# Fitting a nanobody to a DUF1488 domain

## The target and its site

The target was a DUF1488 domain-containing protein from a Deltaproteobacteria bacterium, and the sequence used may represent just one domain of it. The site lay across its beta strands and neighbouring loops, mixing nonpolar surface with acidic side chains.

Target sequence: MDVEFGADEWFDHQRRKIVWFSAVVDEKCIDCGISIEALADHFGAFHDNPLPAFRNHRERIREVAARLIRERRFEDDGTIVIRSADLLQH

Starting binder, a 118-residue nanobody: EVQLVESGGGLVQPGGSLRLSCTASGMLFSFKIMGWYRQAPGNQRELAATITFRGKINYADSVKGRFTISRDKNTVYLQMNSLKPEDTAVYYCHLLRPYLGSPDLEYWGQGTQVTVSS

Folding the sequences together gives this model.
Amino acid sequence: MDVEFGADEWFDHQRRKIVWFSAVVDEKCIDCGISIEALADHFGAFHDNPLPAFRNHRERIREVAARLIRERRFEDDGTIVIRSADLLQH
Amino acid sequence: EVQLVESGGGLVQPGGSLRLSCTASGMLFSFKIMGWYRQAPGNQRELAATITFRGKINYADSVKGRFTISRDKNTVYLQMNSLKPEDTAVYYCHLLRPYLGSPDLEYWGQGTQVTVSS
Repeated sequence: MDVEFGADEWFDHQRRKIVWFSAVVDEKCIDCGISIEALADHFGAFHDNPLPAFRNHRERIREVAARLIRERRFEDDGTIVIRSADLLQH
Repeated sequence: EVQLVESGGGLVQPGGSLRLSCTASGMLFSFKIMGWYRQAPGNQRELAATITFRGKINYADSVKGRFTISRDKNTVYLQMNSLKPEDTAVYYCHLLRPYLGSPDLEYWGQGTQVTVSS
């Protein structure tokens, strides 16, 4: 299963407090996210400005998202959301 | 909020040219399919051209060789050459994001009138 990631990320401060990014598998999009709590705990993010920490660790975050996709660990809405526990594996 | 902003329509004589543009704004959208559909009075809306996020292009048979679709990031262009009266229609920008395991997201522009008349 080949997972490809888009170059874009955005922070949804008003809702779920997640940094979102996009993946594609078999020409179909998957919305991926990492919680601000996971970013803060593992990558030193600031809660009001998490994008720099995301960008500094983008490749590691993408690797974790790809693992969750391959393990079929989708949320009920079809998204992938990385939480702190997912970063402790390995 | 996603918005599609179209421009470039107008009135042109047969054999003339127009260039349509459509810019997607709002949340950033990697991996989108964009294109143009058209609707003449009394007809169903029909495909004119699409371009995928990998650059695959499809044209309706009625426009092949005359229309060229291209893309620059969030903007899609339709160069329309050798225009004929039968090209007269409202042209709608279309955006699709196909999703795995979820309904696709689909957006339409408000439309821009193209009129080919003497």

Residues are numbered sequentially along each chain, without an antibody numbering scheme. Every structure here, and every gain, loss or tie in binding, was computed rather than measured.

At the start, the binder's CDR1 loop placed Leu28 and Ser30 at target Asp8, and Phe31 across a patch that included target Phe5, Ala23 and Val24. In CDR2, Phe53 lay against target Glu27, and Arg54 formed salt bridges with target Glu4 and Glu27. CDR3 residues Arg97 to Leu100 ran along the target strand from Lys28 to Asp31. Each step mutated the working design, the best one so far, and was judged against it.

## CDR3 along the target's Cys29 strand

Step 1 introduced L100Y+G101A, and the models suggested that this variant might well bind more tightly than the starting design. Binder Leu100 had rested on target Lys28 and Ile30, with a backbone hydrogen bond to Cys29. Tyr100 kept all of this, reached target Val25 and Phe74, and hydrogen bonded to Arg72. Binder Ala101 touched target Phe74 and Gly78, where glycine had made no lasting contact. Both larger side chains plausibly covered more nonpolar surface, though their contributions could not be separated. The pair was carried forward.

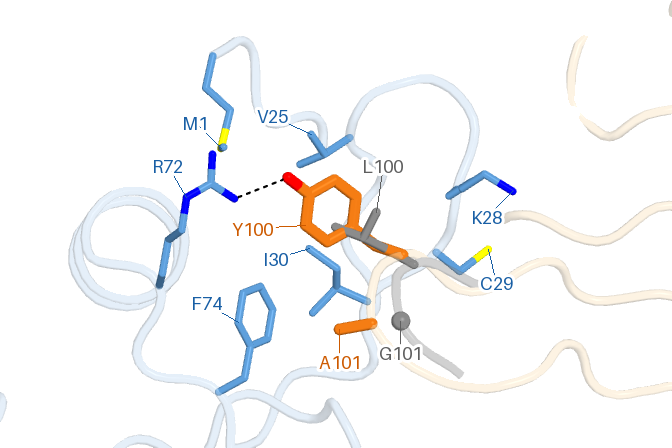
L100Y+G101A near target Val25, Lys28, Ile30, Arg72 and Phe74, with old side chains in gray, new ones in orange and target residues in blue. Dashes in these pictures mark polar contacts in a single prediction; the text counts only contacts that most of the models share.

Should the binder carry P98E, as in step 2, its affinity was predicted to fall sharply. Binder Pro98 had made a backbone hydrogen bond to target Cys29, but the variant could not be placed reliably on the target. Proline restricts backbone rotation and may have held CDR3 in shape for pairing with the strand. Glutamate would relax that restraint and bring negative charge near target Glu27.

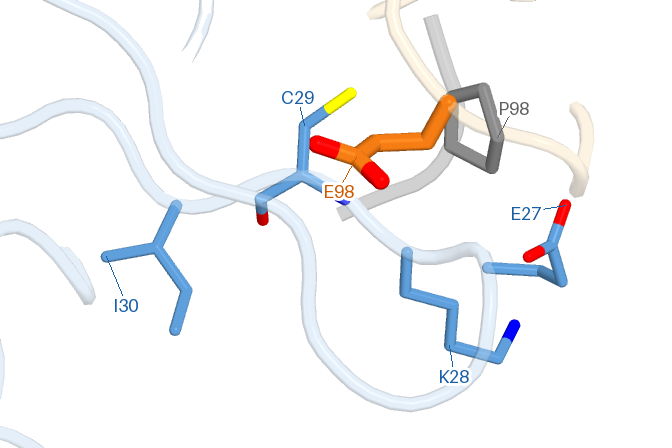
P98E laid onto the earlier design's pose, beside target Glu27, Lys28, Cys29 and Ile30.

In step 3, the Y99M substitution enhanced predicted affinity. Binder Tyr99 had touched target Cys29 and Asp31 and hydrogen bonded to the latter. Met99 kept only the Cys29 contact, and binder Arg97 lost its hydrogen bond to target Ser22. These losses did not explain the gain, although a flexible, nonpolar methionine may simply have fitted better against the cysteine. The working design now carried Y99M+L100Y+G101A.

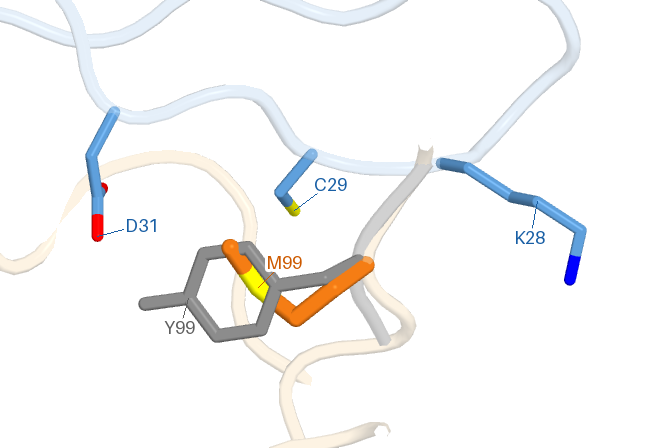
Y99M beside target Lys28, Cys29 and Asp31.

Step 4 set T52N+P98E against the working design, and its computed binding was far inferior. Binder Thr52, in CDR2, had no persistent contact to lose, whereas Pro98 paired with the backbone of target Cys29. No dependable complex emerged. Since P98E had done similar damage by itself, the effect of Asn52 remained unknown.

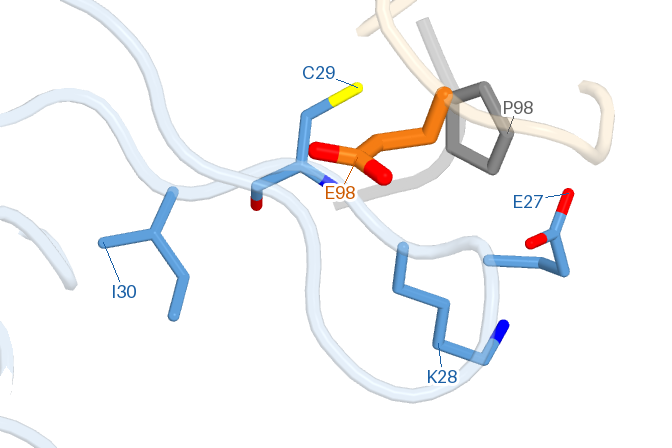
P98E from this variant laid onto the earlier design's pose, near target Glu27 to Ile30.

Taken alone in step 5, P98E was again expected to bind far less tightly than the working design, which now included Met99. Once more, the binder's pairing with target Cys29 gave way to an uncertain placement. The neighbouring methionine evidently did not make glutamate acceptable here.

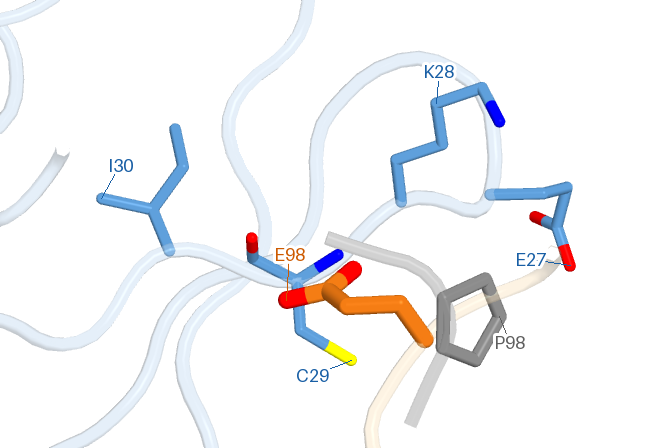
P98E overlaid on the earlier design's pose, with target Glu27, Lys28, Cys29 and Ile30.

With P98E+L105E in step 6, the binder's affinity was predicted to drop steeply. Binder Leu105, further along CDR3, had not engaged the target consistently, and the variant yielded no trustworthy binding geometry. Extra negative charge seemed a poor match for an acidic site, but P98E was sufficient to account for the result. Pro98 stayed.

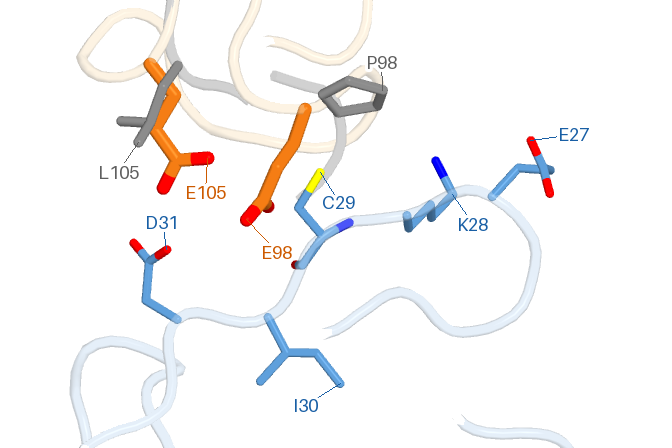
P98E+L105E laid onto the earlier design's pose, beside target Glu27 to Asp31.

## The target's nonpolar patches and acidic rim

In step 7, the F31E+F53D substitutions reduced predicted affinity. Binder Phe31 had covered target Glu4, Phe5, Gly6, Ser22, Ala23 and Val24, while Glu31 reached only Val24 and Cys29. Binder Phe53, by then resting on target Val24, became an aspartate without a lasting contact. CDR1 also rearranged: its Leu28 left target Asp8, Glu9 and Trp20, and its Phe29 settled on Trp20, Phe21 and Ser22. Carboxylates are costly to bury and probably replaced the rings poorly, though neither mutation was tested alone.

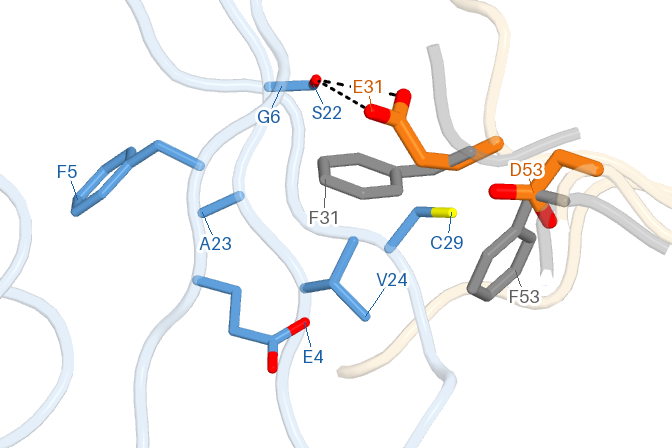
F31E+F53D near target Glu4, Phe5, Gly6, Ser22, Ala23, Val24 and Cys29.

When Y100D was compared with the working design in step 8, its modelled binding was much weaker. Binder Asp100 retained the backbone bond to target Cys29 and the contacts with Lys28 and Ile30, but no longer reached Val25 or Phe74. Binder Ala101 lost Phe74 too. This single mutation suggested that the position needed a large, mostly nonpolar side chain as well as backbone pairing.

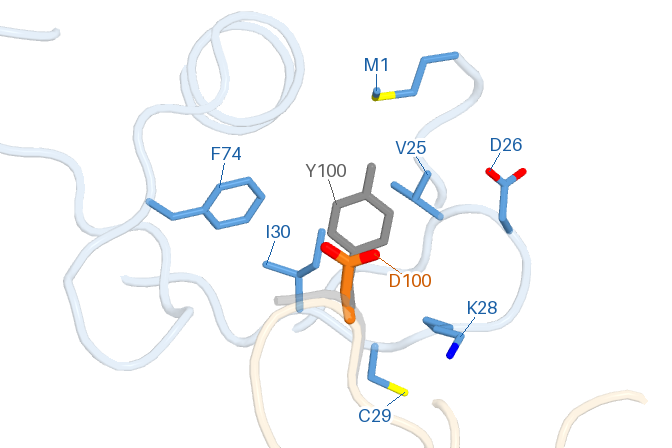
Y100D among target Val25, Asp26, Lys28, Cys29, Ile30 and Phe74.

On its own, the R54G variant of step 9 seemed likely, in the models, to bind less tightly. Glycine removed the salt bridges from binder Arg54 to target Glu4 and Glu27, and the nanobody sat differently on the site. Binder Leu28 left target Asp8, Glu9 and Phe21 and made a backbone hydrogen bond to Trp10, while binder Phe29 met Trp10 and Trp20. The arginine may therefore have helped orient the whole binder.

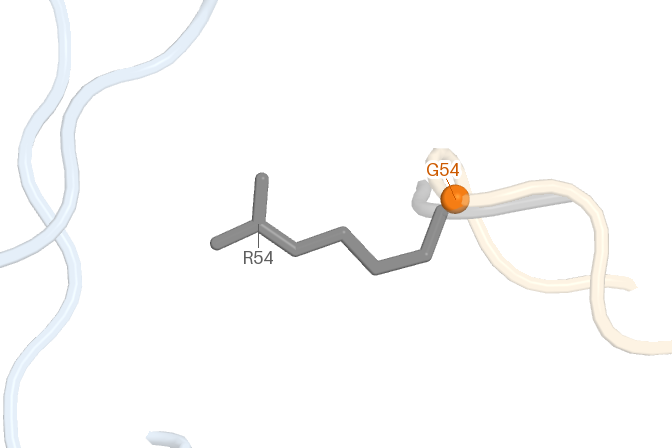
R54G with the old binder laid onto the new pose, where no target residue is close enough to be drawn.

Were the binder to carry L28T+Y100G, as in step 10, its affinity was expected to fall a long way. Binder Thr28 kept the leucine's contacts with target Asp8, Glu9 and Phe21 and added a hydrogen bond to Ser22, but lost Trp10 and Trp20. Binder Gly100 preserved only the backbone bond to target Cys29, and binder Phe53 came off target Val24. Given the Y100D result, removing the tyrosine ring was a likely cause, although the threonine's share was unresolved.

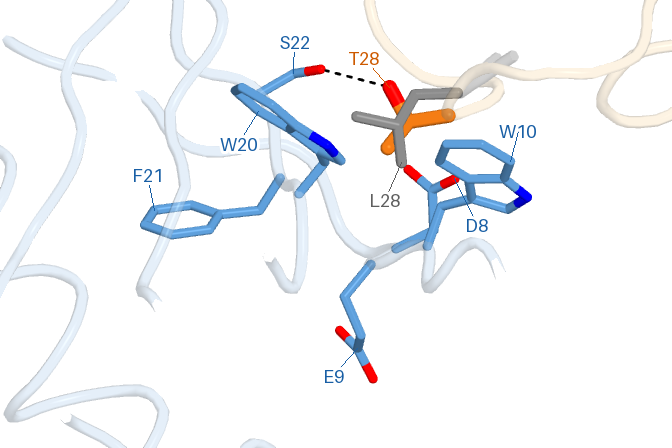
L28T beside target Asp8, Glu9, Trp10, Trp20, Phe21 and Ser22.

## The Asp77 loop and the contacts of CDR1 and CDR2

In step 11, the F53S+S102D substitutions greatly reduced predicted affinity. Binder Phe53 had leaned on target Val24, and binder Ser102 had only grazed target Asp77 and Gly78. The variant had no reliably modelled position. Losing the ring, placing an aspartate near target Asp77, or both could have been responsible.

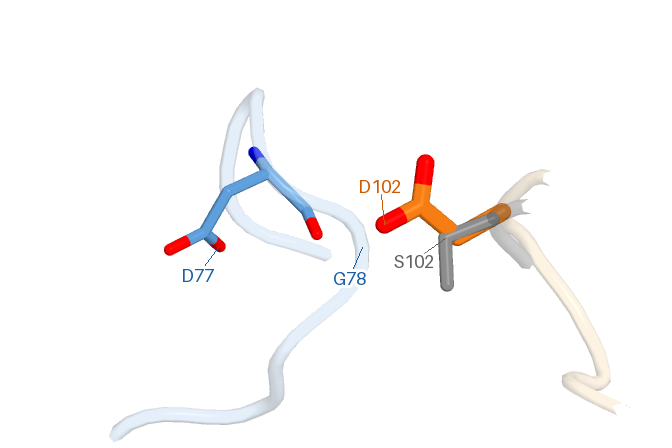
S102D beside target Asp77 and Gly78.

Step 12 set S102A against the working design, and their computed binding was about the same. Like serine, binder Ala102 just brushed target Asp77 and Gly78. Elsewhere, binder Leu28 lost touch with target Trp20. The serine hydroxyl appeared to contribute little at this edge, and with no clear gain Ser102 was retained.

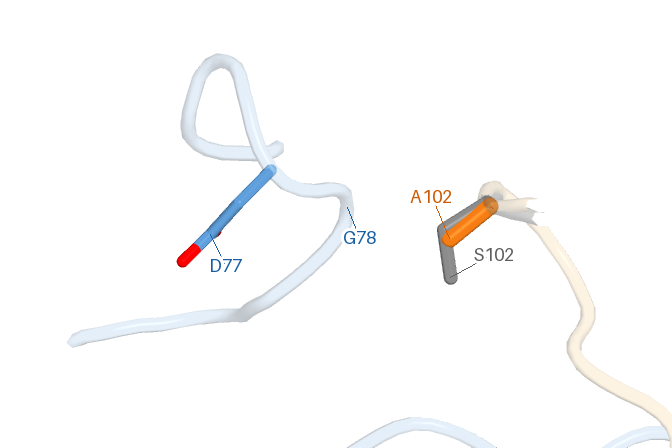
S102A beside target Asp77 and Gly78.

Taken together, S30T+F31G in step 13 gave a variant expected to bind less tightly. Binder Thr30 kept the serine's hydrogen bond to target Asp8 and added contacts with Gly6 and Ser22. Binder Gly31, however, gave up the phenylalanine's whole patch and only skimmed target Cys29. As in step 7, the loss of the ring was the plausible cause, but again it came with another mutation.

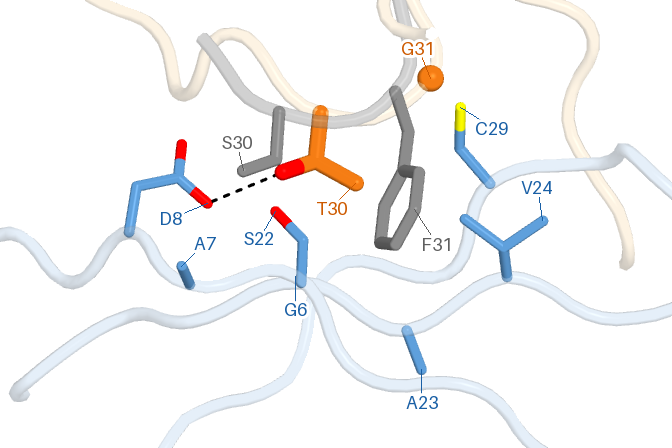
S30T+F31G near target Gly6, Asp8, Ser22, Ala23, Val24 and Cys29.

Should the binder carry L28F, as in step 14, its affinity was predicted to hold roughly steady. Binder Leu28 had touched target Asp8, Glu9, Trp10, Trp20 and Phe21, whereas Phe28 touched only Trp10. Its neighbour Phe29 gave up a backbone hydrogen bond to target Asp8 and moved onto Trp20, Phe21 and Ser22. One nonpolar residue seemed to have compensated for the other. Leu28 remained in the working design.

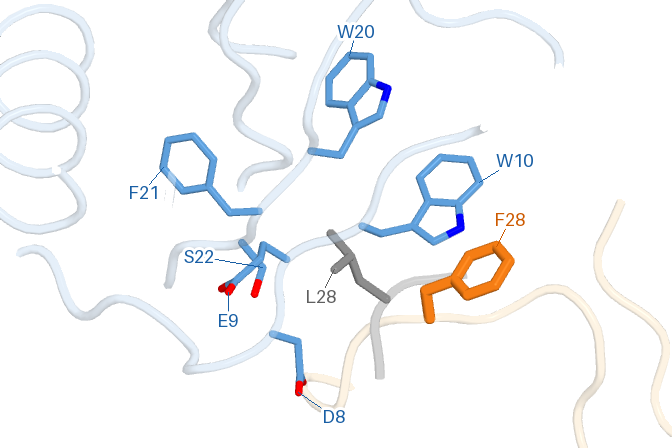
L28F beside target Asp8, Glu9, Trp10, Trp20, Phe21 and Ser22.

In step 15, the R54N substitution lowered predicted affinity. Binder Asn54, shorter and uncharged, made no sustained contact in place of the salt bridges to target Glu4 and Glu27. Binder Leu28 also slipped from target Asp8, Glu9 and Trp20. Together with R54G, this suggested that charge and reach mattered here, and that polarity alone was insufficient.

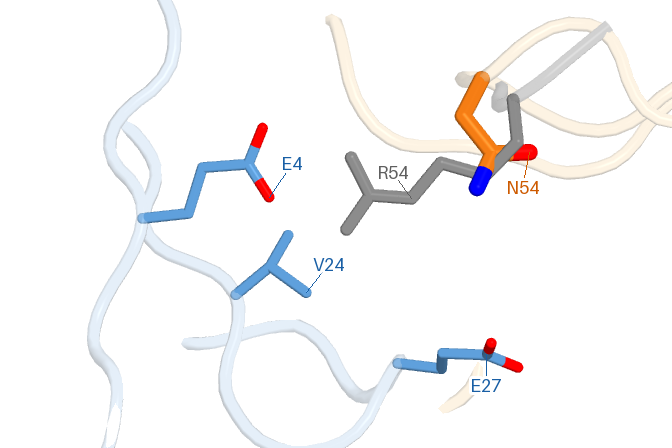
R54N near target Glu4, Val24 and Glu27.

## CDR3 beside target Cys29 and Asp31

Step 16 compared M99K with the working design, and its modelled binding was far inferior. Binder Lys99 exchanged the methionine's contact with target Cys29 for a salt bridge to Asp31. The nanobody moved, bringing its Lys32 to target Glu27 and taking its Leu28 away from target Asp8, Glu9 and Phe21. The new charge pair apparently could not repay the lost nonpolar contact and the altered fit.

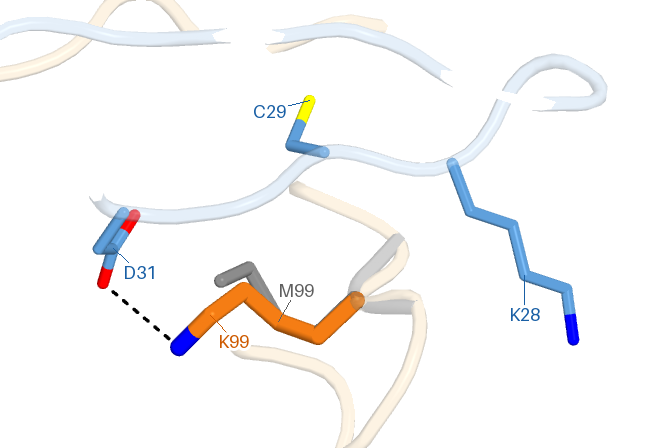
M99K beside target Lys28, Cys29 and Asp31.

Taken alone, the M99G variant of step 17 was likewise expected to bind far less tightly. Binder Gly99 made only glancing contact with target Lys28 and Cys29, and binder Leu28 again left target Asp8, Glu9 and Phe21. Tyrosine and methionine had both covered the cysteine, while lysine and glycine had not, suggesting that this cover helped seat the binder.

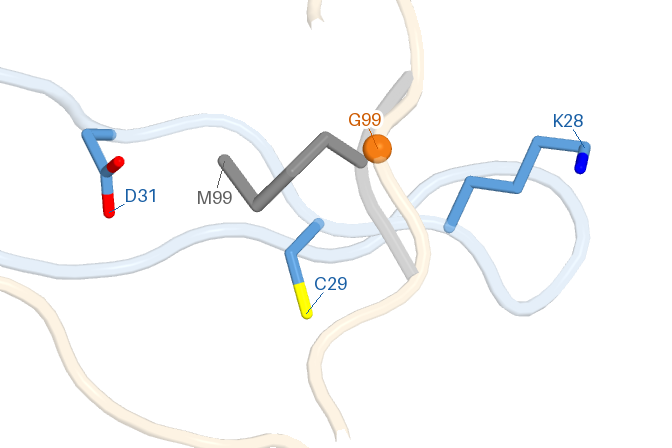
M99G beside target Lys28, Cys29 and Asp31.

## What this target wants from a binder

The best design overall was the one reached in step 3, carrying Y99M+L100Y+G101A. It was predicted to bind far better than the starting nanobody, with a confidently modelled interface.

Final sequence: EVQLVESGGGLVQPGGSLRLSCTASGMLFSFKIMGWYRQAPGNQRELAATITFRGKINYADSVKGRFTISRDKNTVYLQMNSLKPEDTAVYYCHLLRPMYASPDLEYWGQGTQVTVSS

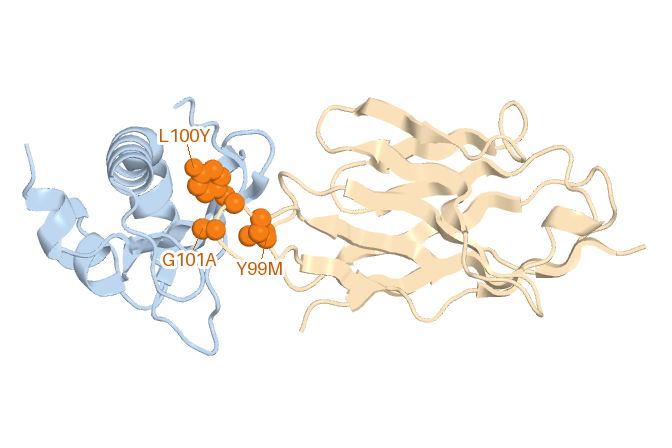
The whole final complex, with the target in pale blue, the binder in pale orange and the side chains that differ from the start as orange spheres.

The predictions favored a CDR3 paired with the backbone of target Cys29 through binder positions 98 and 100. They favored proline over glutamate at 98, methionine at 99 to cover the cysteine, and tyrosine at 100 across target Val25, Lys28, Ile30 and Phe74. Alanine at 101 also met Phe74, though its benefit was never isolated.

Around this core, they favored a long, positive side chain at binder position 54 for target Glu4 and Glu27. Binder Arg97 paired with target Asp31 but was never varied. Keeping binder Phe31 and Phe53 near target Val24 was supported only by paired mutations. Binder position 28 accepted leucine or phenylalanine, and 102 accepted serine or alanine.

The predictions disfavored acidic residues at binder positions 98 and 100, and possibly at 31, 53 and 102. They also disfavored stripping large contact side chains down to glycine, and trading the nonpolar contact at 99 for a salt bridge.